# Recognizing a helical surface of EccA1

A largely helical protein surface that mixes charged and nonpolar side chains poses a double problem. A partner must cover the nonpolar groups closely while replacing the hydrogen bonds to water that nearby polar groups give up. Here the target is the mycobacterial ESX-1 secretion system protein EccA1, and the partner is a 68-residue minibinder. All structures and binding outcomes are computational estimates, and none has been measured.

Target sequence: MIIAGYSSDIDRLLETNEGLRSRFATRIEFDTYSPEELLEIANVIAAADDSALTAEAAENFLQAAKQLEQRMLRGRRALDVAGNGRYARQLVEASEQCRDMRLAQVLDIDTLDEDRLREINGSDMAEAIAAVHAHLNMRE

Starting binder: MNMDELLEVIKARFEDDFRIEVEKENGAYTVYVYNKKTGKEYVFFLPPGYGQSKEPHKVLMMLIRARR

The two are predicted to dock like this:
């Protein structure tokens, strides 16, 4: 039981202690996470960047992770080939770049409130998923 | 897409209100911003590599907020 999971207290401890974070970050990268756990990780990463996933972005993320969990690539689950824990970080970072490009082109940008400026919407995440999955299929 | 594309879109979008110059060195970018209305100057350092997503967003947010 205790070894199978980590509490939110452990996560908070890692956020406040860089030395411990470095050691646990390596172990977290090797863990296999469920799509739902990956989404929780993605929300934490986004919040650290002062970003927030919309419900549609979160749903797109979850669907993409579930598809990779059920797909096989060369005898391994595609989610594991994608890096599993690193997959969440890759998608958040890619989607933040998509958001920034979208915001730079929004016609009524001066009318958007702060919440809208921080959001990663469904189209941002869909575009990020397409880009990350395209690299996954290309193989070295 | 890439940083070059994003910065070009930002320059074009905000040049009526700001003078924006971009220097690229060793994959890193320095963005100089002069607000034509207030006379204030800003400098942003965008390090090389992907995954430094906060700095481009900061440039964009400052420009939006400064324009209103």
């Amino acid at each position: 039981m205790i070894i199978a999971g980590y509490s939110s207290d452990i996560d908070r401890l890692l956020e406040t202690n860089e030395g411990l974070r470095s050691r646990f970050a390596t172990r977290i990268e090797f863990d296999t996470y469920s799509p739902e756990e990956l989404l929780e990780i993605a929300n934490v990463i986004a919040a650290a960047d002062d970003s927030a996933l919309t419900a549609e972005a979160a749903e797109n993320f979850l669907q993409a992770a579930k598809q990779l969990e059920q797909r096989m690539l060369r005898g391994r689950r595609a989610l594991d080939v994608a890096g599993n824990g690193r997959y969440a970080r890759q998608l958040v970072e890619a989607s933040e770049q998509c958001r920034d490009m979208r915001l730079a082109q929004v016609l009524d940008i001066d009318t958007l409130d702060e919440d809208r400026l921080r959001e990663i919407n469904g189209s941002d995440m869909a575009e990020a998923i397409a880009a990350v999955h395209a690299h996954l299929n290309m193989r070295e | 897409m890439n940083m070059d594309e994003l910065l070009e879109v930002i320059k074009a979008r905000f040049e009526d209100d700001f003078r924006i110059e971009v220097e690229k060195e060793n994959g890193a970018y320095t963005v100089y911003v002069y607000n034509k209305k207030t006379g204030k100057e800003y400098v942003f350092f965008l390090p090389p590599g992907y995954g430094q997503s906060k700095e481009p967003h900061k440039v964009l947010m400052m420009l939006i907020r400064a324009r209103r």

Every mutation is in the binder, and each mutant is compared with the reference, the best design so far. The first reference is the starting binder, which has no reliably modelled position on the target.

## The first helix, with sites on the second

V9A with R13Y likely disfavors complex formation, by prediction. The pair shrinks one first-helix side chain and makes another aromatic. Neither design docks convincingly, so contacts cannot explain the decline.

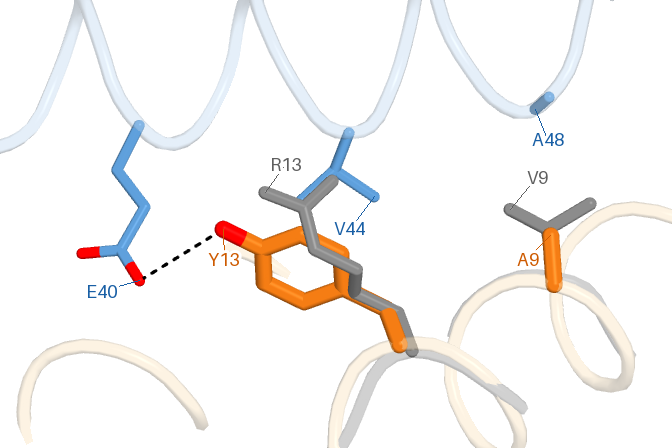
V9A and R13Y near target Glu40, Val44 and Ala48, with the old binder overlaid on the new pose, old side chains gray, new ones orange and target residues blue. Here and below, any dashes link polar atoms that lie close in one sampled model; the description keeps to bonds found in a majority of the models.

According to the prediction, the mutant carrying R13E and I64L binds worse than the reference. It reverses a charge on the first helix and moves a side-chain branch on the second. Its placement remains uncertain, and the two effects cannot be separated.

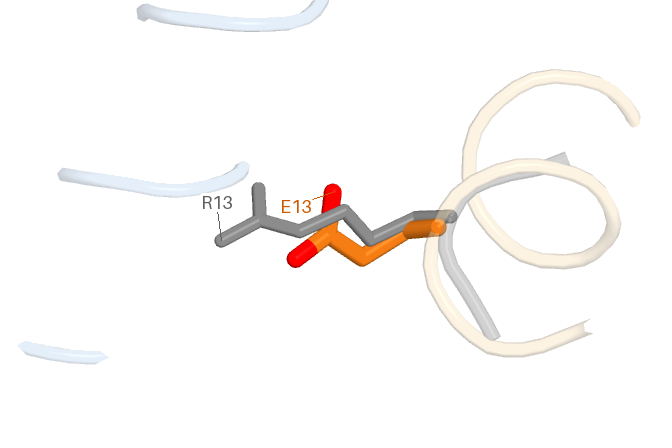
R13E, with the old binder overlaid on the new pose and no target residue close enough to draw.

With L6M, predicted affinity is roughly retained. Methionine is a more flexible nonpolar substitute for leucine, but no dependable pose emerges, and the reference stays.

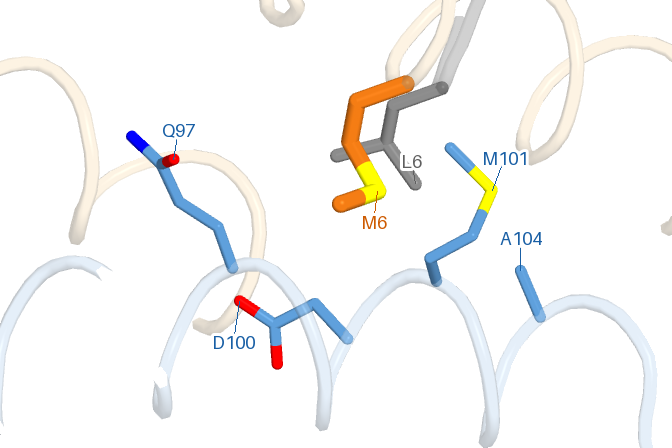
L6M beside target Gln97, Asp100, Met101 and Ala104.

Once R13L and M61R are introduced, the modelled interaction weakens. In effect, a positive charge moves from the first helix to the second, again with no trustworthy contacts to interpret.

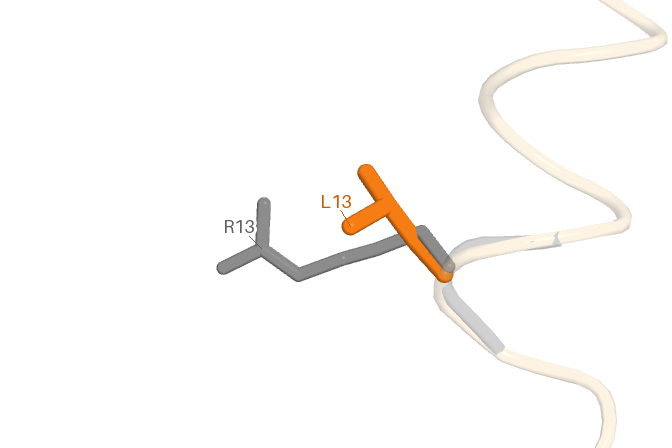
R13L, with the old binder overlaid on the new pose and no target residue within drawing range.

R13L alone is also expected to bind more loosely. The pose is still unresolved, but this single mutation suggests that arginine supplies something leucine cannot.

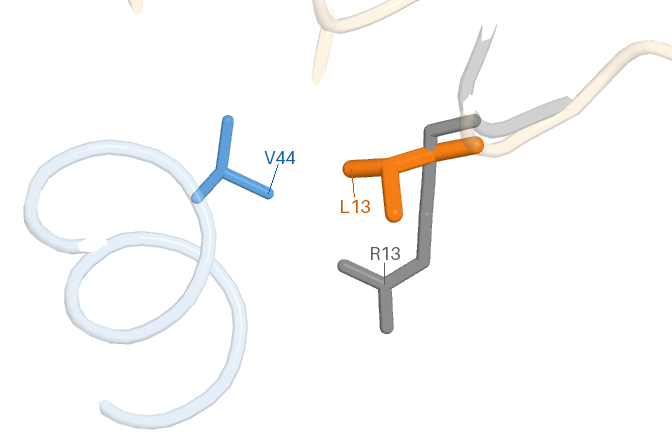
R13L near target Val44, with the old binder overlaid on the new pose.

## Where the two helices meet the target

V9L with I64V likely favors complex formation in the model, and this mutant becomes the reference. A defined pose now appears. Binder Leu9 rests against target Met101 and Gln105, while Val64, on the second helix, meets target Ile109 and Leu117. Both cover nonpolar surface, but this comparison cannot divide the credit.

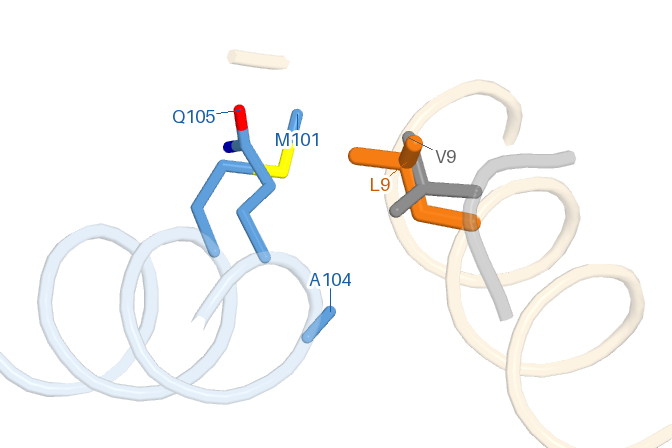
V9L beside target Met101, Ala104 and Gln105.

The I10Y and R67V mutant is predicted to bind far worse than the reference. Binder Ile10 only grazes target Ala104, whereas Arg67 forms a salt bridge with target Asp110. The mutant loses its defined pose. Added bulk on the first helix, the missing charge pair, or both could be responsible.

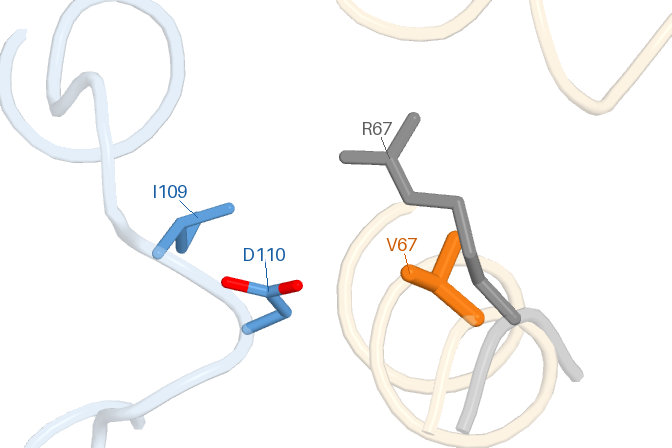
R67V beside target Ile109 and Asp110.

With P56A, computed affinity improves greatly, giving a new reference. Proline and alanine alike only brush target Asp100, so the changes lie elsewhere. Binder Ser53 gains a hydrogen bond to the backbone of target Glu93, His57 gains one to target Arg99, and Arg68 pairs with target Glu114. Lost are Ser53's packing against target Gln97, Met61's against target Glu114, and a bond from His57's backbone to target Asp100. Alanine restores the backbone NH that proline lacks, which may let the second helix settle more favorably.

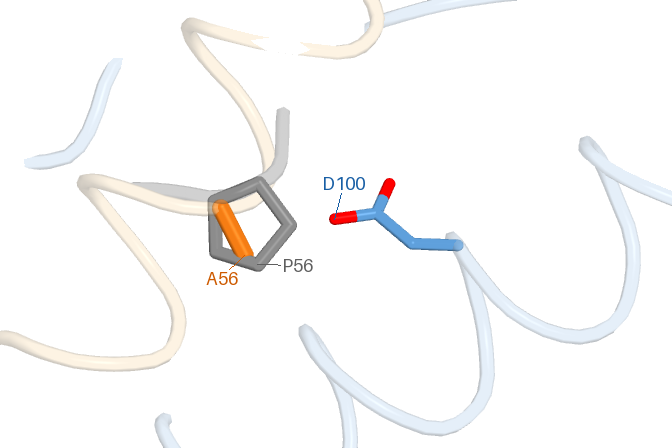
P56A beside target Asp100.

Once L9H and R13N are introduced, the predicted interaction weakens sharply. Binder Arg13 hydrogen-bonds to the backbone of target Ala104, Val106 and Leu107, where a helix runs into a loop, and lies against target Ile109. The shorter asparagine keeps only the Ala104 bond. Meanwhile, binder His9 touches target Ala104 and Gln105 but gives up leucine's contact with Met101. Either loss could matter.

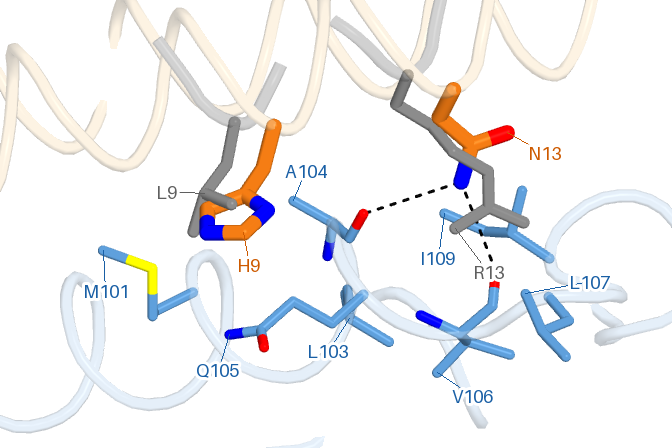
R13N and L9H beside target Met101, Ala104, Gln105, Val106, Leu107 and Ile109.

M61W is expected to make binding much looser. On the second helix, methionine contacts target Leu117, and tryptophan adds target Glu114 and Arg118. Binder Arg13 also gains packing against target Leu107. Yet Ser53 loses its bond to the target Glu93 backbone, and Arg68 its salt bridge to target Glu114. The rigid ring may disturb the seating of the whole helix despite touching more residues.

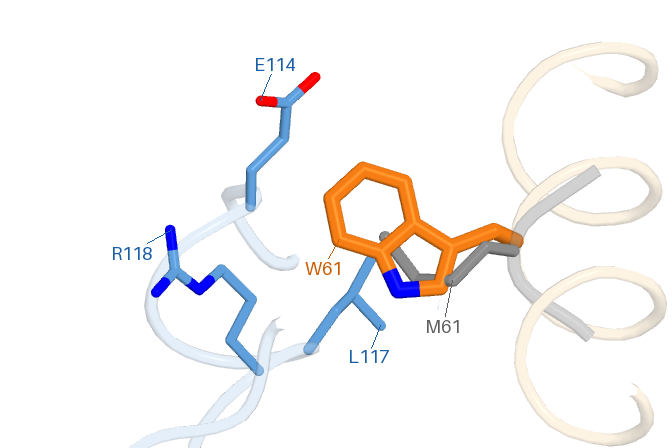
M61W beside target Glu114, Leu117 and Arg118.

## The amino terminus and the helical faces

M1Y with S53N likely disfavors complex formation, as modelled, and the reference stays. At the binder's terminus, methionine lies against target Gln97 and Cys98. Tyrosine instead meets Cys98, Met101 and Glu127, hydrogen-bonding to the last. Binder Asn53 keeps serine's bond to the target Glu93 backbone and adds bonds to Glu96 and Gln97. Binder Lys54 and His57 gain bonds to the target backbone, although His57 loses its bond to target Arg99. These mostly richer contacts do not readily explain the decline.

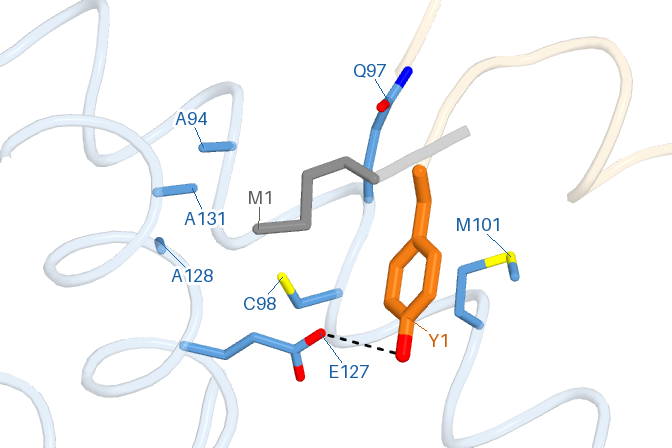
M1Y beside target Gln97, Cys98, Met101 and Glu127.

According to the prediction, the R13F and H57Q mutant binds far worse. In the reference, binder Arg13 grips the target backbone, while His57 both packs against and hydrogen-bonds to target Arg99 and Asp100. Phenylalanine has no side-chain donor, and glutamine lacks histidine's ring. No credible pose survives, and neither mutation can be singled out.

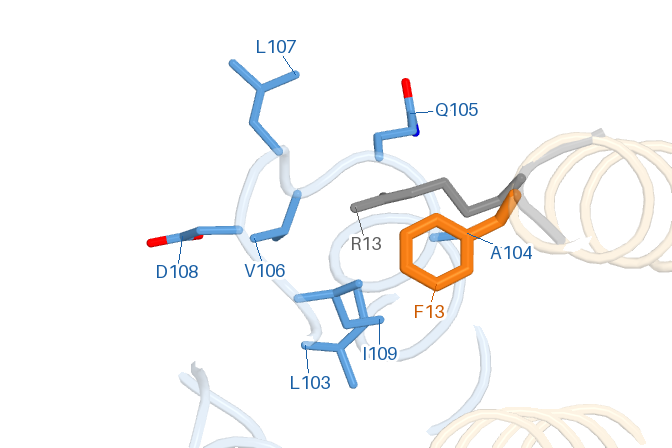
R13F, with the mutant overlaid on the earlier pose near target Ala104, Val106, Leu107 and Ile109.

With L9V, predicted affinity improves, and this return to the original residue becomes the reference. Leucine contacts target Met101 and Gln105, whereas valine contacts Met101 and Ala104. Binder Met3 now packs against target Gln97, and Ser53 hydrogen-bonds to it. The smaller side chain may let the first helix sit more snugly.

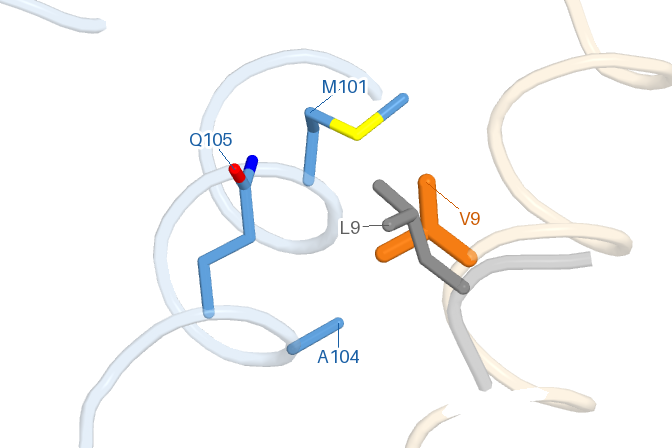
L9V beside target Met101, Ala104 and Gln105.

Once V64I is introduced, the computed interaction weakens. Binder Val64 now contacts only target Ile109, and isoleucine also reaches Leu117, but its extra carbon may crowd the patch. With the preceding result, this suggests that I64V drove the earlier paired gain, although the background has since changed.

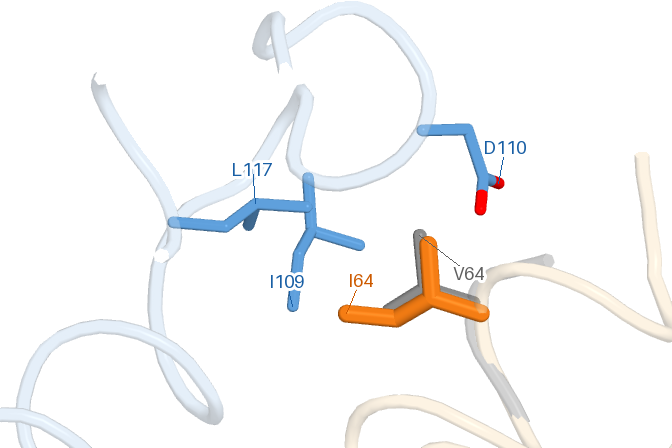
V64I beside target Ile109, Asp110 and Leu117.

## Hydrogen bonds and charge pairs

R13Y on its own is expected to loosen binding greatly. The defined pose disappears, and with it arginine's bonds to the backbone of target Ala104, Val106 and Leu107. A lone hydroxyl on a rigid ring presumably cannot replace a guanidinium group that donates hydrogen bonds in several directions.

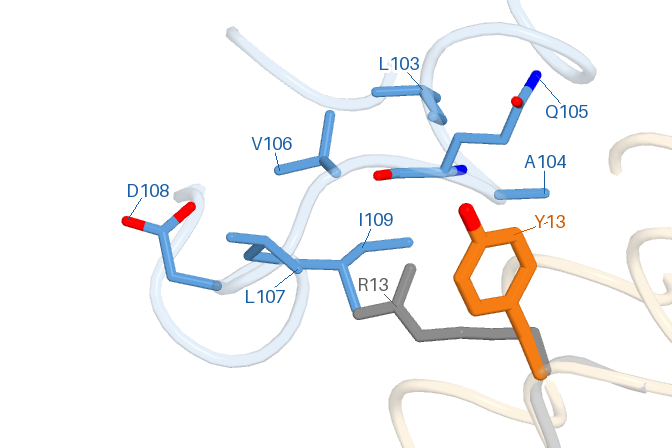
R13Y, with the mutant overlaid on the earlier pose near target Ala104, Val106, Leu107 and Ile109.

R13G likely disfavors complex formation, and by a wide predicted margin. Glycine makes none of those bonds and scarcely reaches target Ile109. The binder shifts: Phe14 meets target Ile109, Tyr50 bonds to target Glu93, Met1 trades target Cys98 and Met101 for Ala104, and Met3 leaves target Gln97. Since removing the side chain also hurts, excess bulk cannot be the common fault at this position. The missing arginine network is the better inference.

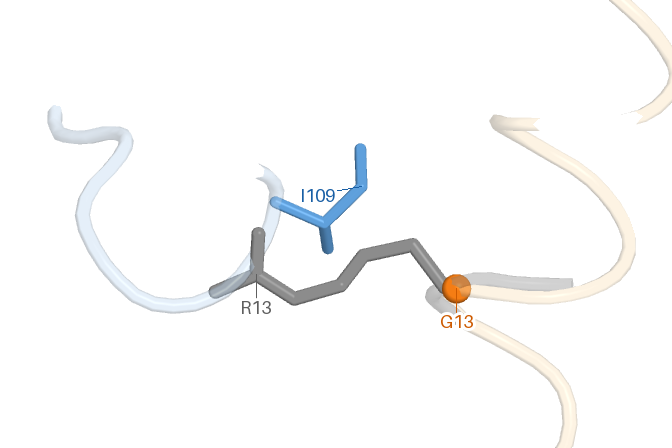
R13G near target Ile109, with the old binder overlaid on the new pose.

The S53T mutant is predicted to bind far worse than the reference. Serine hydrogen-bonds to target Gln97 and the Glu93 backbone. Threonine bonds to target Glu96 instead and merely packs against Gln97, while binder Val9 adds contact with target Gln105. The added methyl group may steer the hydroxyl away from its former partners.

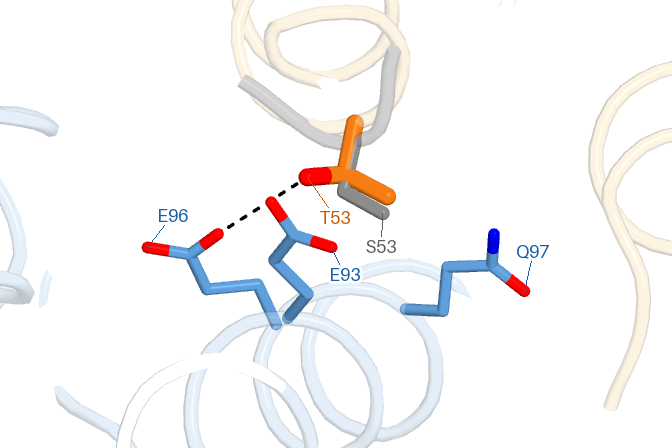
S53T beside target Glu93, Glu96 and Gln97.

With R65E, modelled affinity is essentially retained, and the reference stands. Binder Arg65 forms a salt bridge with target Glu114, whereas glutamate finds no lasting partner, and Arg68's bridge to Glu114 also goes. These charge pairs apparently contribute little, perhaps because water competes well for them.

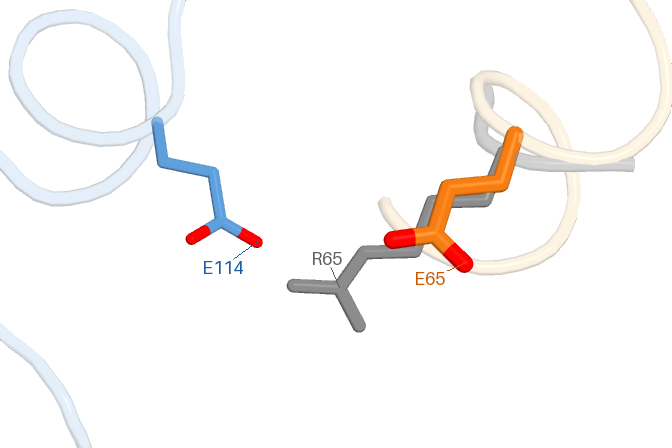
R65E beside target Glu114.

## The interface as a whole

The best design carries P56A and I64V. It has a confidently modelled interface and is predicted to bind far better than the starting binder.

Final binder: MNMDELLEVIKARFEDDFRIEVEKENGAYTVYVYNKKTGKEYVFFLPPGYGQSKEAHKVLMMLVRARR

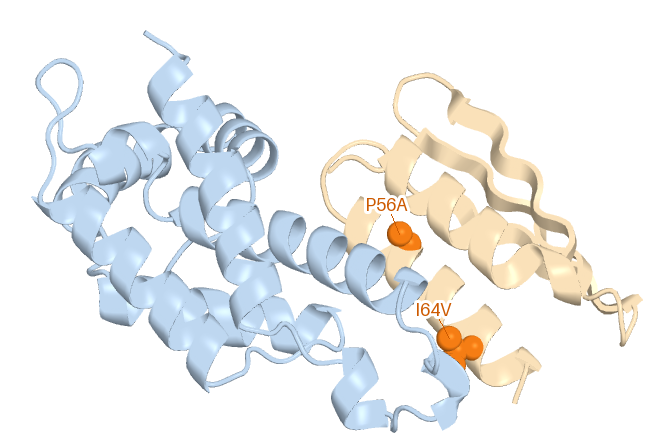
The final complex, with the target pale blue, the binder pale orange and the side chains that differ from the start as orange spheres.

The predictions favor arginine at binder position 13, long enough to reach the backbone of target Ala104, Val106 and Leu107. Every mutant replacing it fares worse. They also favor serine at 53, facing target Glu93 and Gln97, and alanine over proline at 56. Nonpolar contacts are best made with modest side chains: valine at 9 against target Met101 and Ala104, valine at 64 against target Ile109, and methionine at 61 against target Leu117.

Binder His57, at target Arg99 and Asp100, and Arg67, at target Asp110, are worth keeping, although neither is tested alone. The salt bridges to target Glu114 appear dispensable. The changes to avoid are loss of the arginine at 13, branching at 53 and added bulk at 9, 61 or 64, even when the larger side chain touches more of the target.